# Side-chain replacements in a minibinder against a bacterial MPN domain-containing protein

The target was a bacterial MPN domain-containing protein.

Target sequence: MEAALEIGRRFRDVEVRPDQPKIASAKDVADMLMPQMRDLKTEVFKVVYLNSNNRIIDVGNAATGTVNQAMPIVREIIHTALQKFAAAIICVHNHPSANIAPSPEDKKFTGELSAAGKLMGIKVLDHIIIGDNNYFSFTDEGLMV

Starting binder sequence: MEEEGETEEERKEREKKEMKKLSKLFGEVMGLLISDLEEREENGDEDEEYTERMLERMAEQHKNLMKKVKKAEQ

This is the structural model for those sequences.
Amino acid sequence: MEAALEIGRRFRDVEVRPDQPKIASAKDVADMLMPQMRDLKTEVFKVVYLNSNNRIIDVGNAATGTVNQAMPIVREIIHTALQKFAAAIICVHNHPSANIAPSPEDKKFTGELSAAGKLMGIKVLDHIIIGDNNYFSFTDEGLMV
Amino acid sequence: MEEEGETEEERKEREKKEMKKLSKLFGEVMGLLISDLEEREENGDEDEEYTERMLERMAEQHKNLMKKVKKAEQ
């Protein structure tokens, strides 16, 4: 009992998840997150934190959407990734409209996050937009800077 | 492509502005990490291994920044 409860708290408070899968593609991320994101009524941003072997350390919510359309704050994502000792990240969000085309704001955010990641030694591997049973991947579409 | 109107001087100025923005971001993030470590110490939540590991990561980030600054000065 106590060991299981402690592991559960560590999973929420300590961002290490030893049994998380290795990520090799946008499809791996979409398969994991689409079931919980495709039916949401608001935009939700999640960040997948990866170690140097592309294994998931944690999946966290970015500070977004509480006041409207707010994009995540790049500084906060980078700070969190460094706190978790992430080597790489993947940003994921849903479009409630099911239209998976990236907005101009999505593209701007992605460029800013990528530039900050390059400076801070954190690889931004992809930005994935979840729709209704489909997804858009910046990397698959050649838009990842 | 319509961006071909950019001169070498315009490119250098753009890159300088971008580096300035990124350097400011670097300082803000480093300050937050330092504050995190200070808060842990104040709360008696010291973890010597965590602190050492985080300081090593911060030193690596500083080294990367200095490398980029030197490259931009060429």

All structures and binding effects described here were computed, and none was measured.

## p.Gln61Ile

In terms of predicted binding, p.Gln61Ile was an improvement over the starting binder. In the binder's second helix, Gln61 had rested against target Met120 and hydrogen-bonded to its backbone. Ile61 gave up that bond but touched both Met120 and Leu82 of the target, suggesting that nonpolar packing was worth more here than the polar link. This design became the parent, the best sequence so far and the basis for further replacements.

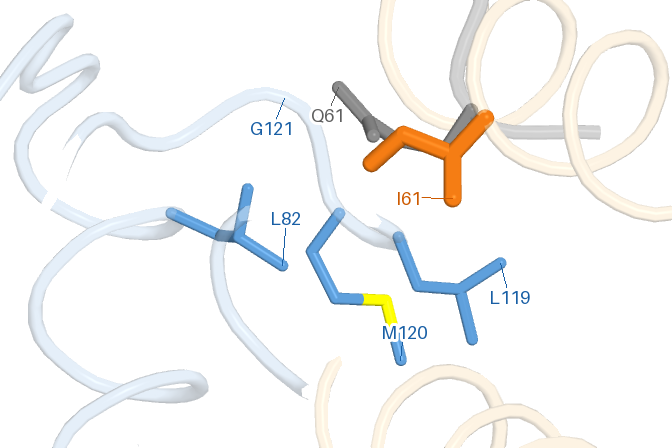
The p.Gln61Ile replacement, with the old side chain in gray, the new one in orange, and target Leu82, Leu119, Met120 and Gly121 in blue. Each close-up shows one of several predicted models, with close polar atoms joined by dashes; the discussion ignores those that don't recur across predictions.

## p.Leu22Phe, p.Leu32Ile and p.Asp36Ser

Against the parent, p.Leu22Phe, p.Leu32Ile and p.Asp36Ser were predicted to leave a far poorer binder. Along the parent's first helix, Leu22 had contacted target Ala115 and Leu119, Leu32 had lain against target Arg75 and His79, and Asp36 had hydrogen-bonded to target His79 and Gln83. The design could not be placed reliably on the target, so no single lost contact could be blamed. It was discarded.

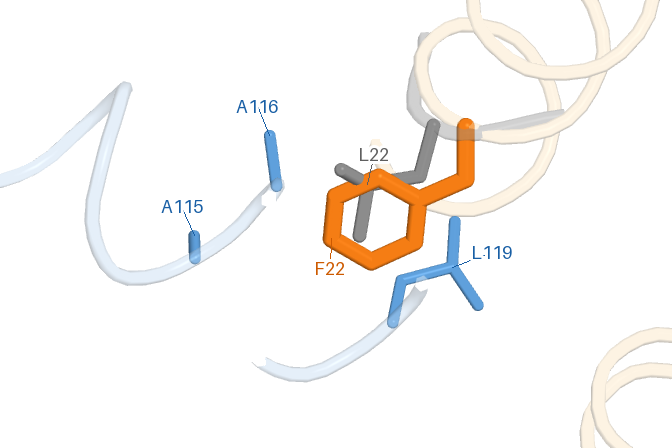
The p.Leu22Phe replacement beside target Ala115, Ala116 and Leu119.

## p.Leu33Met, p.Tyr50Phe and p.Ile61Glu

Together, p.Leu33Met, p.Tyr50Phe and p.Ile61Glu made modelled binding far worse, and the parent was retained. Binder Met33 still met target His79 and Leu82, and binder Phe50 still met target Phe85. Binder Glu61 kept target Met120 and hydrogen-bonded to the neighbouring Gly121 backbone, but lost target Leu82. A charge in this nonpolar patch was a plausible cause, although it was not tested alone.

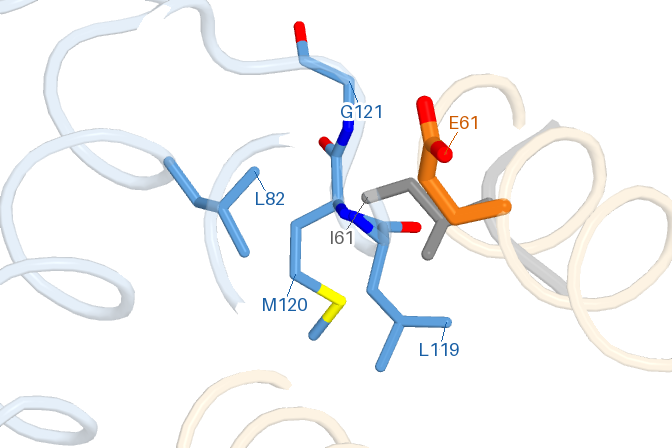
The p.Ile61Glu replacement beside target Leu82, Leu119, Met120 and Gly121.

## p.Met54Glu

For predicted binding, p.Met54Glu was a large step backward from the parent and was dropped. Met54, in the binder's second helix, had packed against target Gln83 and Phe85, whereas glutamate yielded no dependable bound structure. A carboxylate probably made a poor substitute for a flexible, nonpolar side chain next to an aromatic ring.

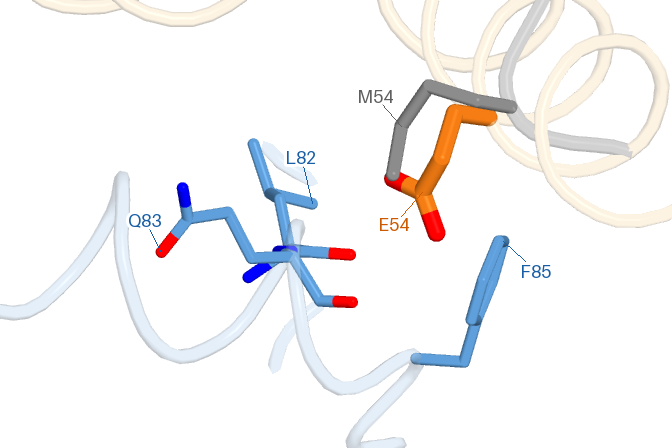
The p.Met54Glu replacement, overlaid on the parent's pose, with target Leu82, Gln83 and Phe85.

## p.Arg53Glu, p.Met54Leu and p.Arg57Ala

Compared with the parent, p.Arg53Glu, p.Met54Leu and p.Arg57Ala were expected to give a much poorer binder. All three original residues had contacted target Phe85, and binder Arg57 had also touched target Leu82 and hydrogen-bonded to the backbone of target Ala86. Alanine cannot supply that bond, but without a trustworthy model of the complex the cause remained open. None was kept.

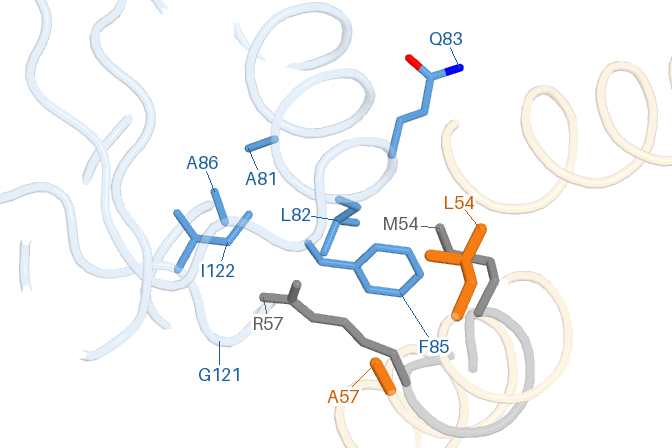
The p.Arg57Ala and p.Met54Leu replacements, overlaid on the parent's pose, near target Leu82, Gln83, Phe85 and Ala86.

## p.Glu28Leu, p.Met30Arg and p.Asp36Glu

In the prediction, p.Glu28Leu, p.Met30Arg and p.Asp36Glu made the design bind far worse than the parent, which stayed in place. Binder Glu28 had formed a salt bridge with target Arg75, Met30 had grazed target Leu82 and Met120, and Asp36 had bonded to target His79 and Gln83. No convincing binding geometry emerged. A charge near the nonpolar patch or a longer acid at position 36 might have contributed.

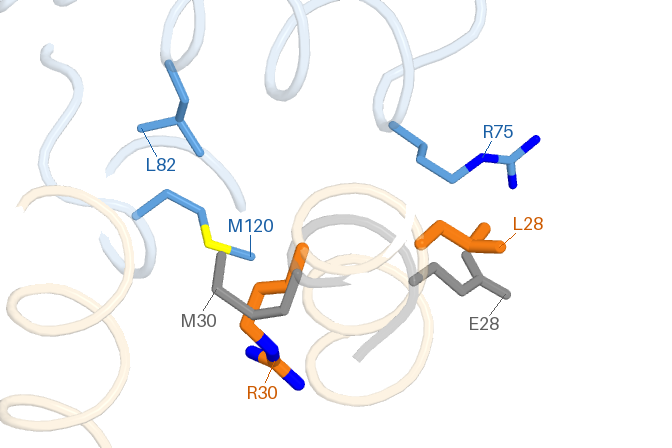
The p.Met30Arg and p.Glu28Leu replacements, overlaid on the parent's pose, with target Arg75, Leu82 and Met120.

## p.Glu49Asp

In terms of computed binding, p.Glu49Asp was neither a gain nor a loss relative to the parent. Neither acid held a steady target contact from this second-helix position, consistent with the shorter side chain mattering little in this parent. Glu49 was retained.

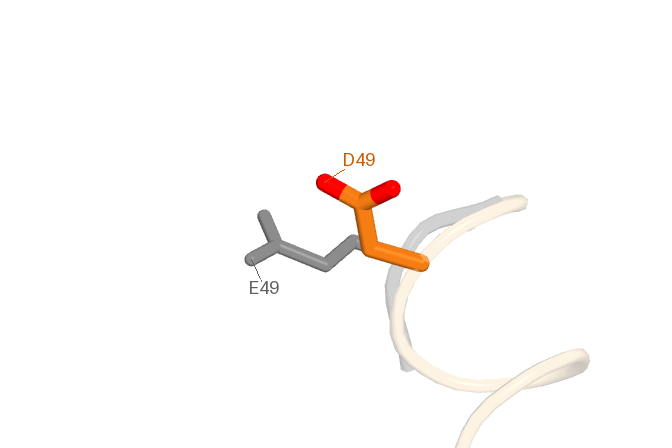
The p.Glu49Asp replacement, with no target residue close enough to be drawn.

## p.Glu28Gln, p.Arg53Ala and p.Leu65His

Against the parent, p.Glu28Gln, p.Arg53Ala and p.Leu65His were predicted to produce a better binder. Binder Gln28 stayed against target Arg75 without the salt bridge, and His65 touched target Leu119 as leucine had. Binder Ala53 kept target Phe85 and added target Phe11, perhaps because a small side chain let the helix settle closer to these rings. Elsewhere, binder Phe26 gained target Leu119, and binder Met30 gained target Met120. The benefit could not be assigned to one replacement, and all three entered the new parent alongside Ile61.

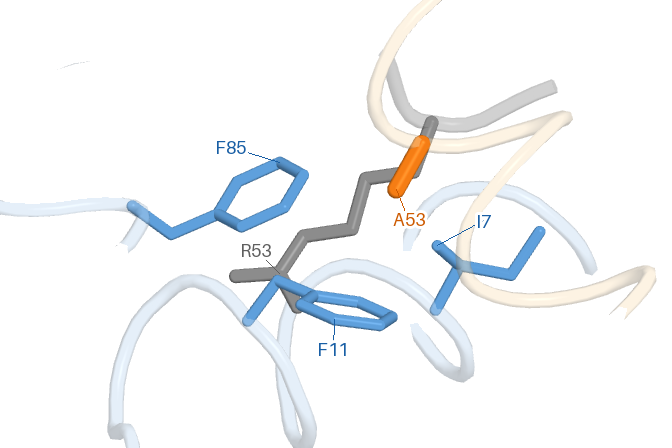
The p.Arg53Ala replacement, with the old binder overlaid on the new pose, near target Ile7, Phe11 and Phe85.

## p.Glu4Pro

As modelled, p.Glu4Pro made the design bind about as well as the parent. Binder position 4 lay in a loop and had no persistent contact with the target as either glutamate or proline. The replacement was not carried forward.

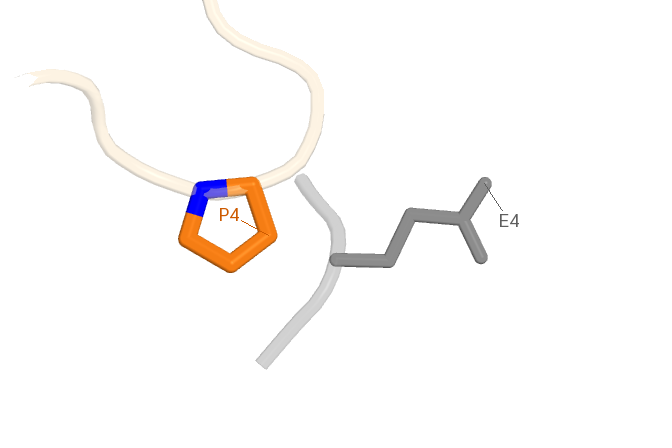
The p.Glu4Pro replacement, with no target residue near enough to appear.

## p.Leu33Ile

In predicted binding, p.Leu33Ile was a step backward from the parent. Both isomers contacted target His79 and Leu82, but binder Met30 lost target Met120 and binder Ile61 lost target Leu82. Isoleucine branches closer to the backbone, which may have disturbed the surrounding fit. Leu33 was kept.

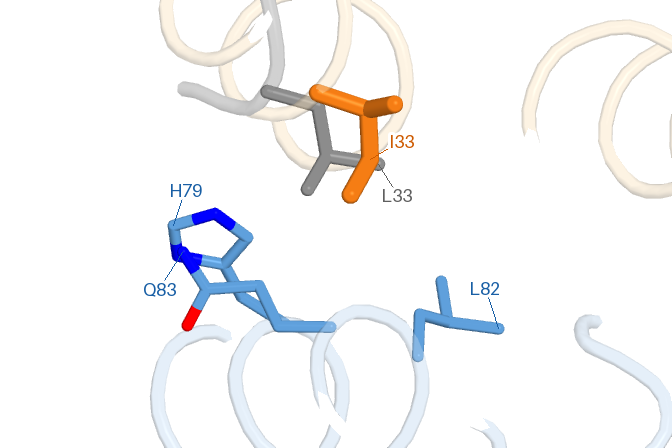
The p.Leu33Ile replacement beside target His79, Leu82 and Gln83.

## p.Leu25Ile, p.Glu49Asp and p.Met66Glu

Relative to the parent, p.Leu25Ile, p.Glu49Asp and p.Met66Glu were expected to leave a poorer binder, and they were not adopted. Binder Leu25 had reached target Arg75, Ala116 and Met120, whereas Ile25 reached only Arg75. In this parent, binder Glu49 formed a salt bridge with target Arg10, which Asp49 did not maintain. Binder position 66 had no steady target contact before or after. Either the reduced packing or the missing salt bridge could have mattered.

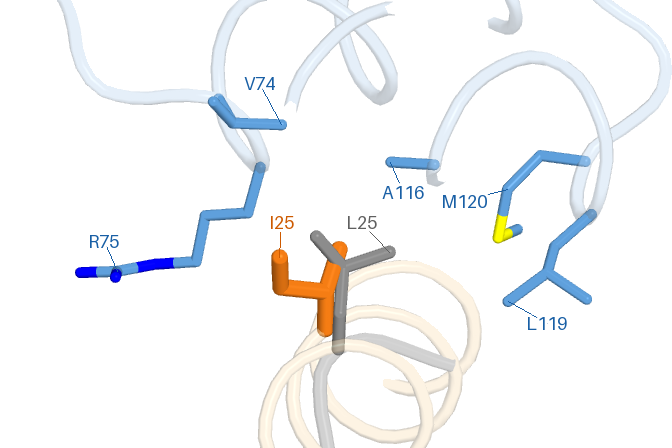
The p.Leu25Ile replacement among target Val74, Arg75, Ala116, Leu119 and Met120.

## p.Phe26Leu, p.Ala53Leu and p.Arg57His

The combination of p.Phe26Leu, p.Ala53Leu and p.Arg57His made computed binding far worse than the parent's and was set aside. Binder Leu26 kept target Met120 but lost Leu119, while binder Leu53 kept target Phe11 but lost Phe85. Binder His57 still lay against target Leu82 and Phe85, yet lacked arginine's hydrogen bonds to the target backbone at Leu82 and Ala86. Each position gave something up, so their shares of the loss were unresolved.

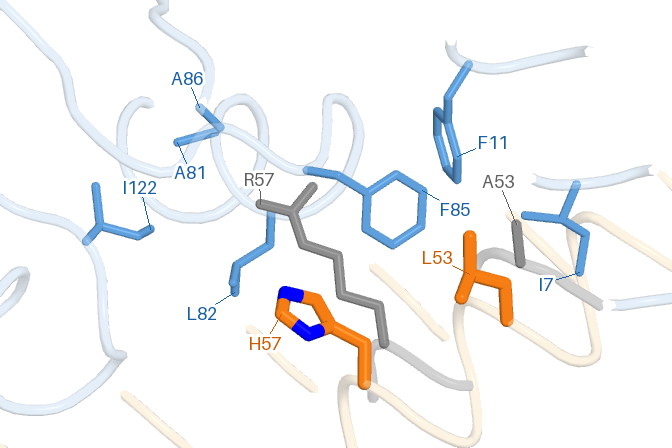
The p.Arg57His and p.Ala53Leu replacements near target Phe11, Leu82, Phe85 and Ala86.

## p.Leu22Val, p.Leu25Ala and p.Tyr50Trp

For modelled binding, p.Leu22Val, p.Leu25Ala and p.Tyr50Trp were a large step backward, and the parent stood. Binder Val22 held target Leu119 but lost Ala115, and binder Ala25 kept none of leucine's steady contacts. Binder Trp50 remained on target Phe85, but both it and binder Ala53 lost target Phe11. Shrinking two leucines probably left the first helix underpacked, though the bulkier tryptophan may also have interfered.

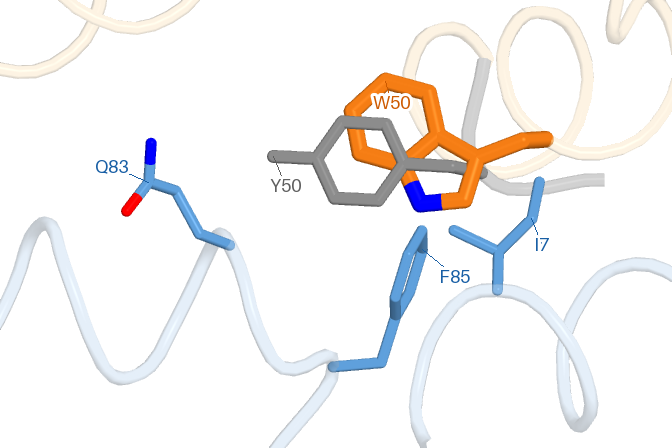
The p.Tyr50Trp replacement, with the old binder overlaid on the new pose, near target Ile7, Gln83 and Phe85.

## p.Tyr50Arg, p.Glu56Lys and p.Lys68Tyr

Against the parent, p.Tyr50Arg, p.Glu56Lys and p.Lys68Tyr were predicted to leave binding essentially unchanged. Binder Arg50 lost target Phe11, kept Phe85, and hydrogen-bonded to the side chain and backbone of target Gln83. Binder Glu56 had only brushed target Ala4, as binder Lys68 had brushed target Lys118 and Leu119, and neither successor made a steady contact. Binder Lys21 gained a salt bridge with target Glu112. New polar contacts may have offset lost packing, and the parent was retained.

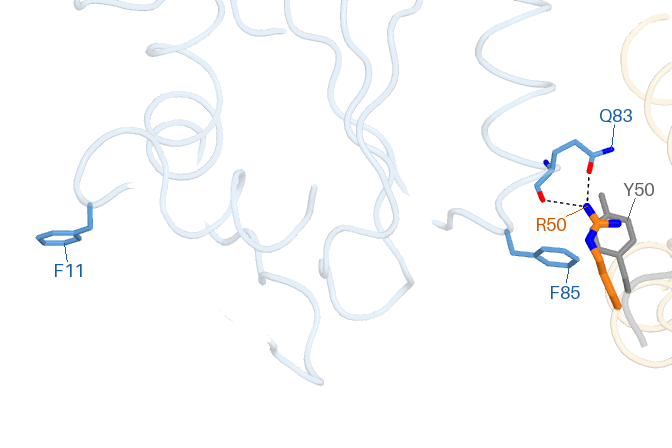
The p.Tyr50Arg replacement beside target Phe11, Gln83 and Phe85.

## p.Ile61Val

According to the prediction, p.Ile61Val made the design bind worse than the parent. Valine, one carbon smaller, touched target Met120 but no longer reached target Leu82. Binder Leu25 and Met30 also lost target Met120. Nonpolar character alone therefore seemed insufficient without the length to span both target residues, and Ile61 stayed.

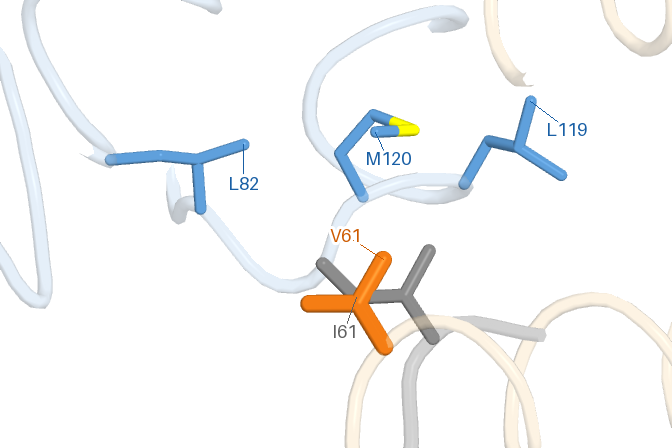
The p.Ile61Val replacement beside target Leu82, Leu119 and Met120.

## p.Glu49Phe, p.Met54Leu and p.Arg57Leu

In terms of expected binding, p.Glu49Phe, p.Met54Leu and p.Arg57Leu were a major step backward from the parent and were rejected. They removed the acid paired with target Arg10, the methionine against target Phe85, and the arginine bonded to the target backbone at Leu82 and Ala86. The bound arrangement was too uncertain to interpret, although none of the new side chains could have reproduced those polar interactions.

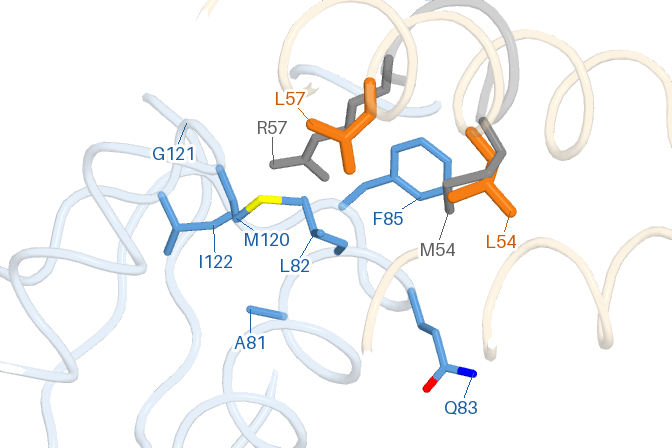
The p.Arg57Leu and p.Met54Leu replacements, overlaid on the parent's pose, near target Ala81, Leu82, Gln83 and Phe85.

## p.Leu22Lys

Compared with the parent, p.Leu22Lys was predicted to give an about equally good binder. Binder Lys22 lost target Ala115 but kept Leu119, presumably through the nonpolar stem of its side chain. Nearby, binder Leu25 exchanged target Met120 for Leu119, while binder Phe26 and Val29 lost target Leu119 and Ile78, respectively. The contacts did not explain why these losses cost so little. Leu22 was retained.

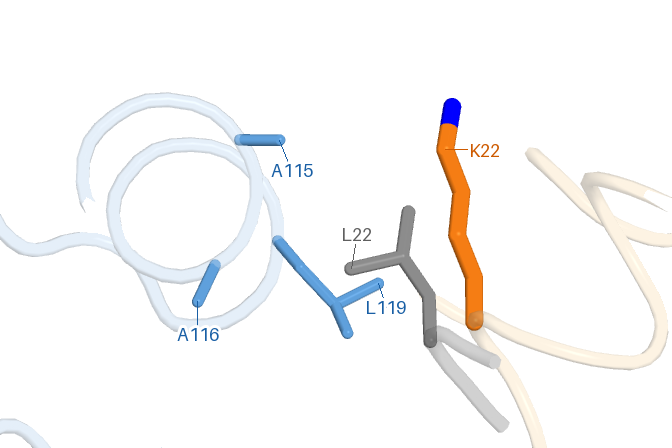
The p.Leu22Lys replacement beside target Ala115, Ala116 and Leu119.

## The resulting binder and the target's preferences

The best design overall carried p.Glu28Gln, p.Arg53Ala, p.Gln61Ile and p.Leu65His. It was predicted to bind far better than the starting binder, and its interface was modelled with confidence.

Final binder sequence: MEEEGETEEERKEREKKEMKKLSKLFGQVMGLLISDLEEREENGDEDEEYTEAMLERMAEIHKNHMKKVKKAEQ

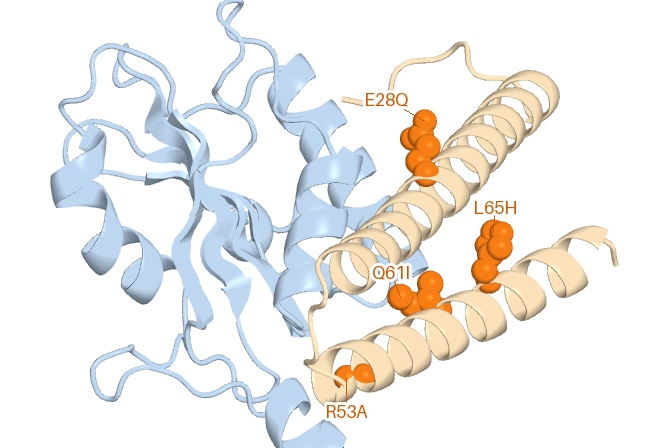
The whole final complex, with the target in pale blue, the binder in pale orange, and side chains that differ from the start as orange spheres.

The predictions favored close nonpolar packing around target Leu82, Leu119 and Met120, supplied by binder Leu25, Phe26, Val29, Met30, Leu33 and Ile61. Shape mattered as well as chemistry: in single replacements, isoleucine outperformed glutamine and valine at position 61, whereas leucine outperformed isoleucine at position 33. Around target Phe11 and Phe85, the favored arrangement used binder Tyr50, a small Ala53 and a flexible Met54, although Ala53 was never tested alone.

The favored design also kept polar links from binder Arg57 to the target backbone at Leu82 and Ala86, from binder Asp36 to target His79 and Gln83, and from binder Asp47 and Glu49 to target Arg10. Every design that replaced Asp36 or Arg57 had far worse predicted binding, though always with other replacements present. The salt bridge to target Arg75 appeared dispensable, and the binder tolerated lysine at position 22 and, in one combination, arginine at position 50.

The predictions argued against glutamate at binder position 54 and against shortening Ile61. Less directly, through combined replacements, they also disfavored charges at binder positions 30 and 61 and a smaller or differently branched side chain in place of Leu25.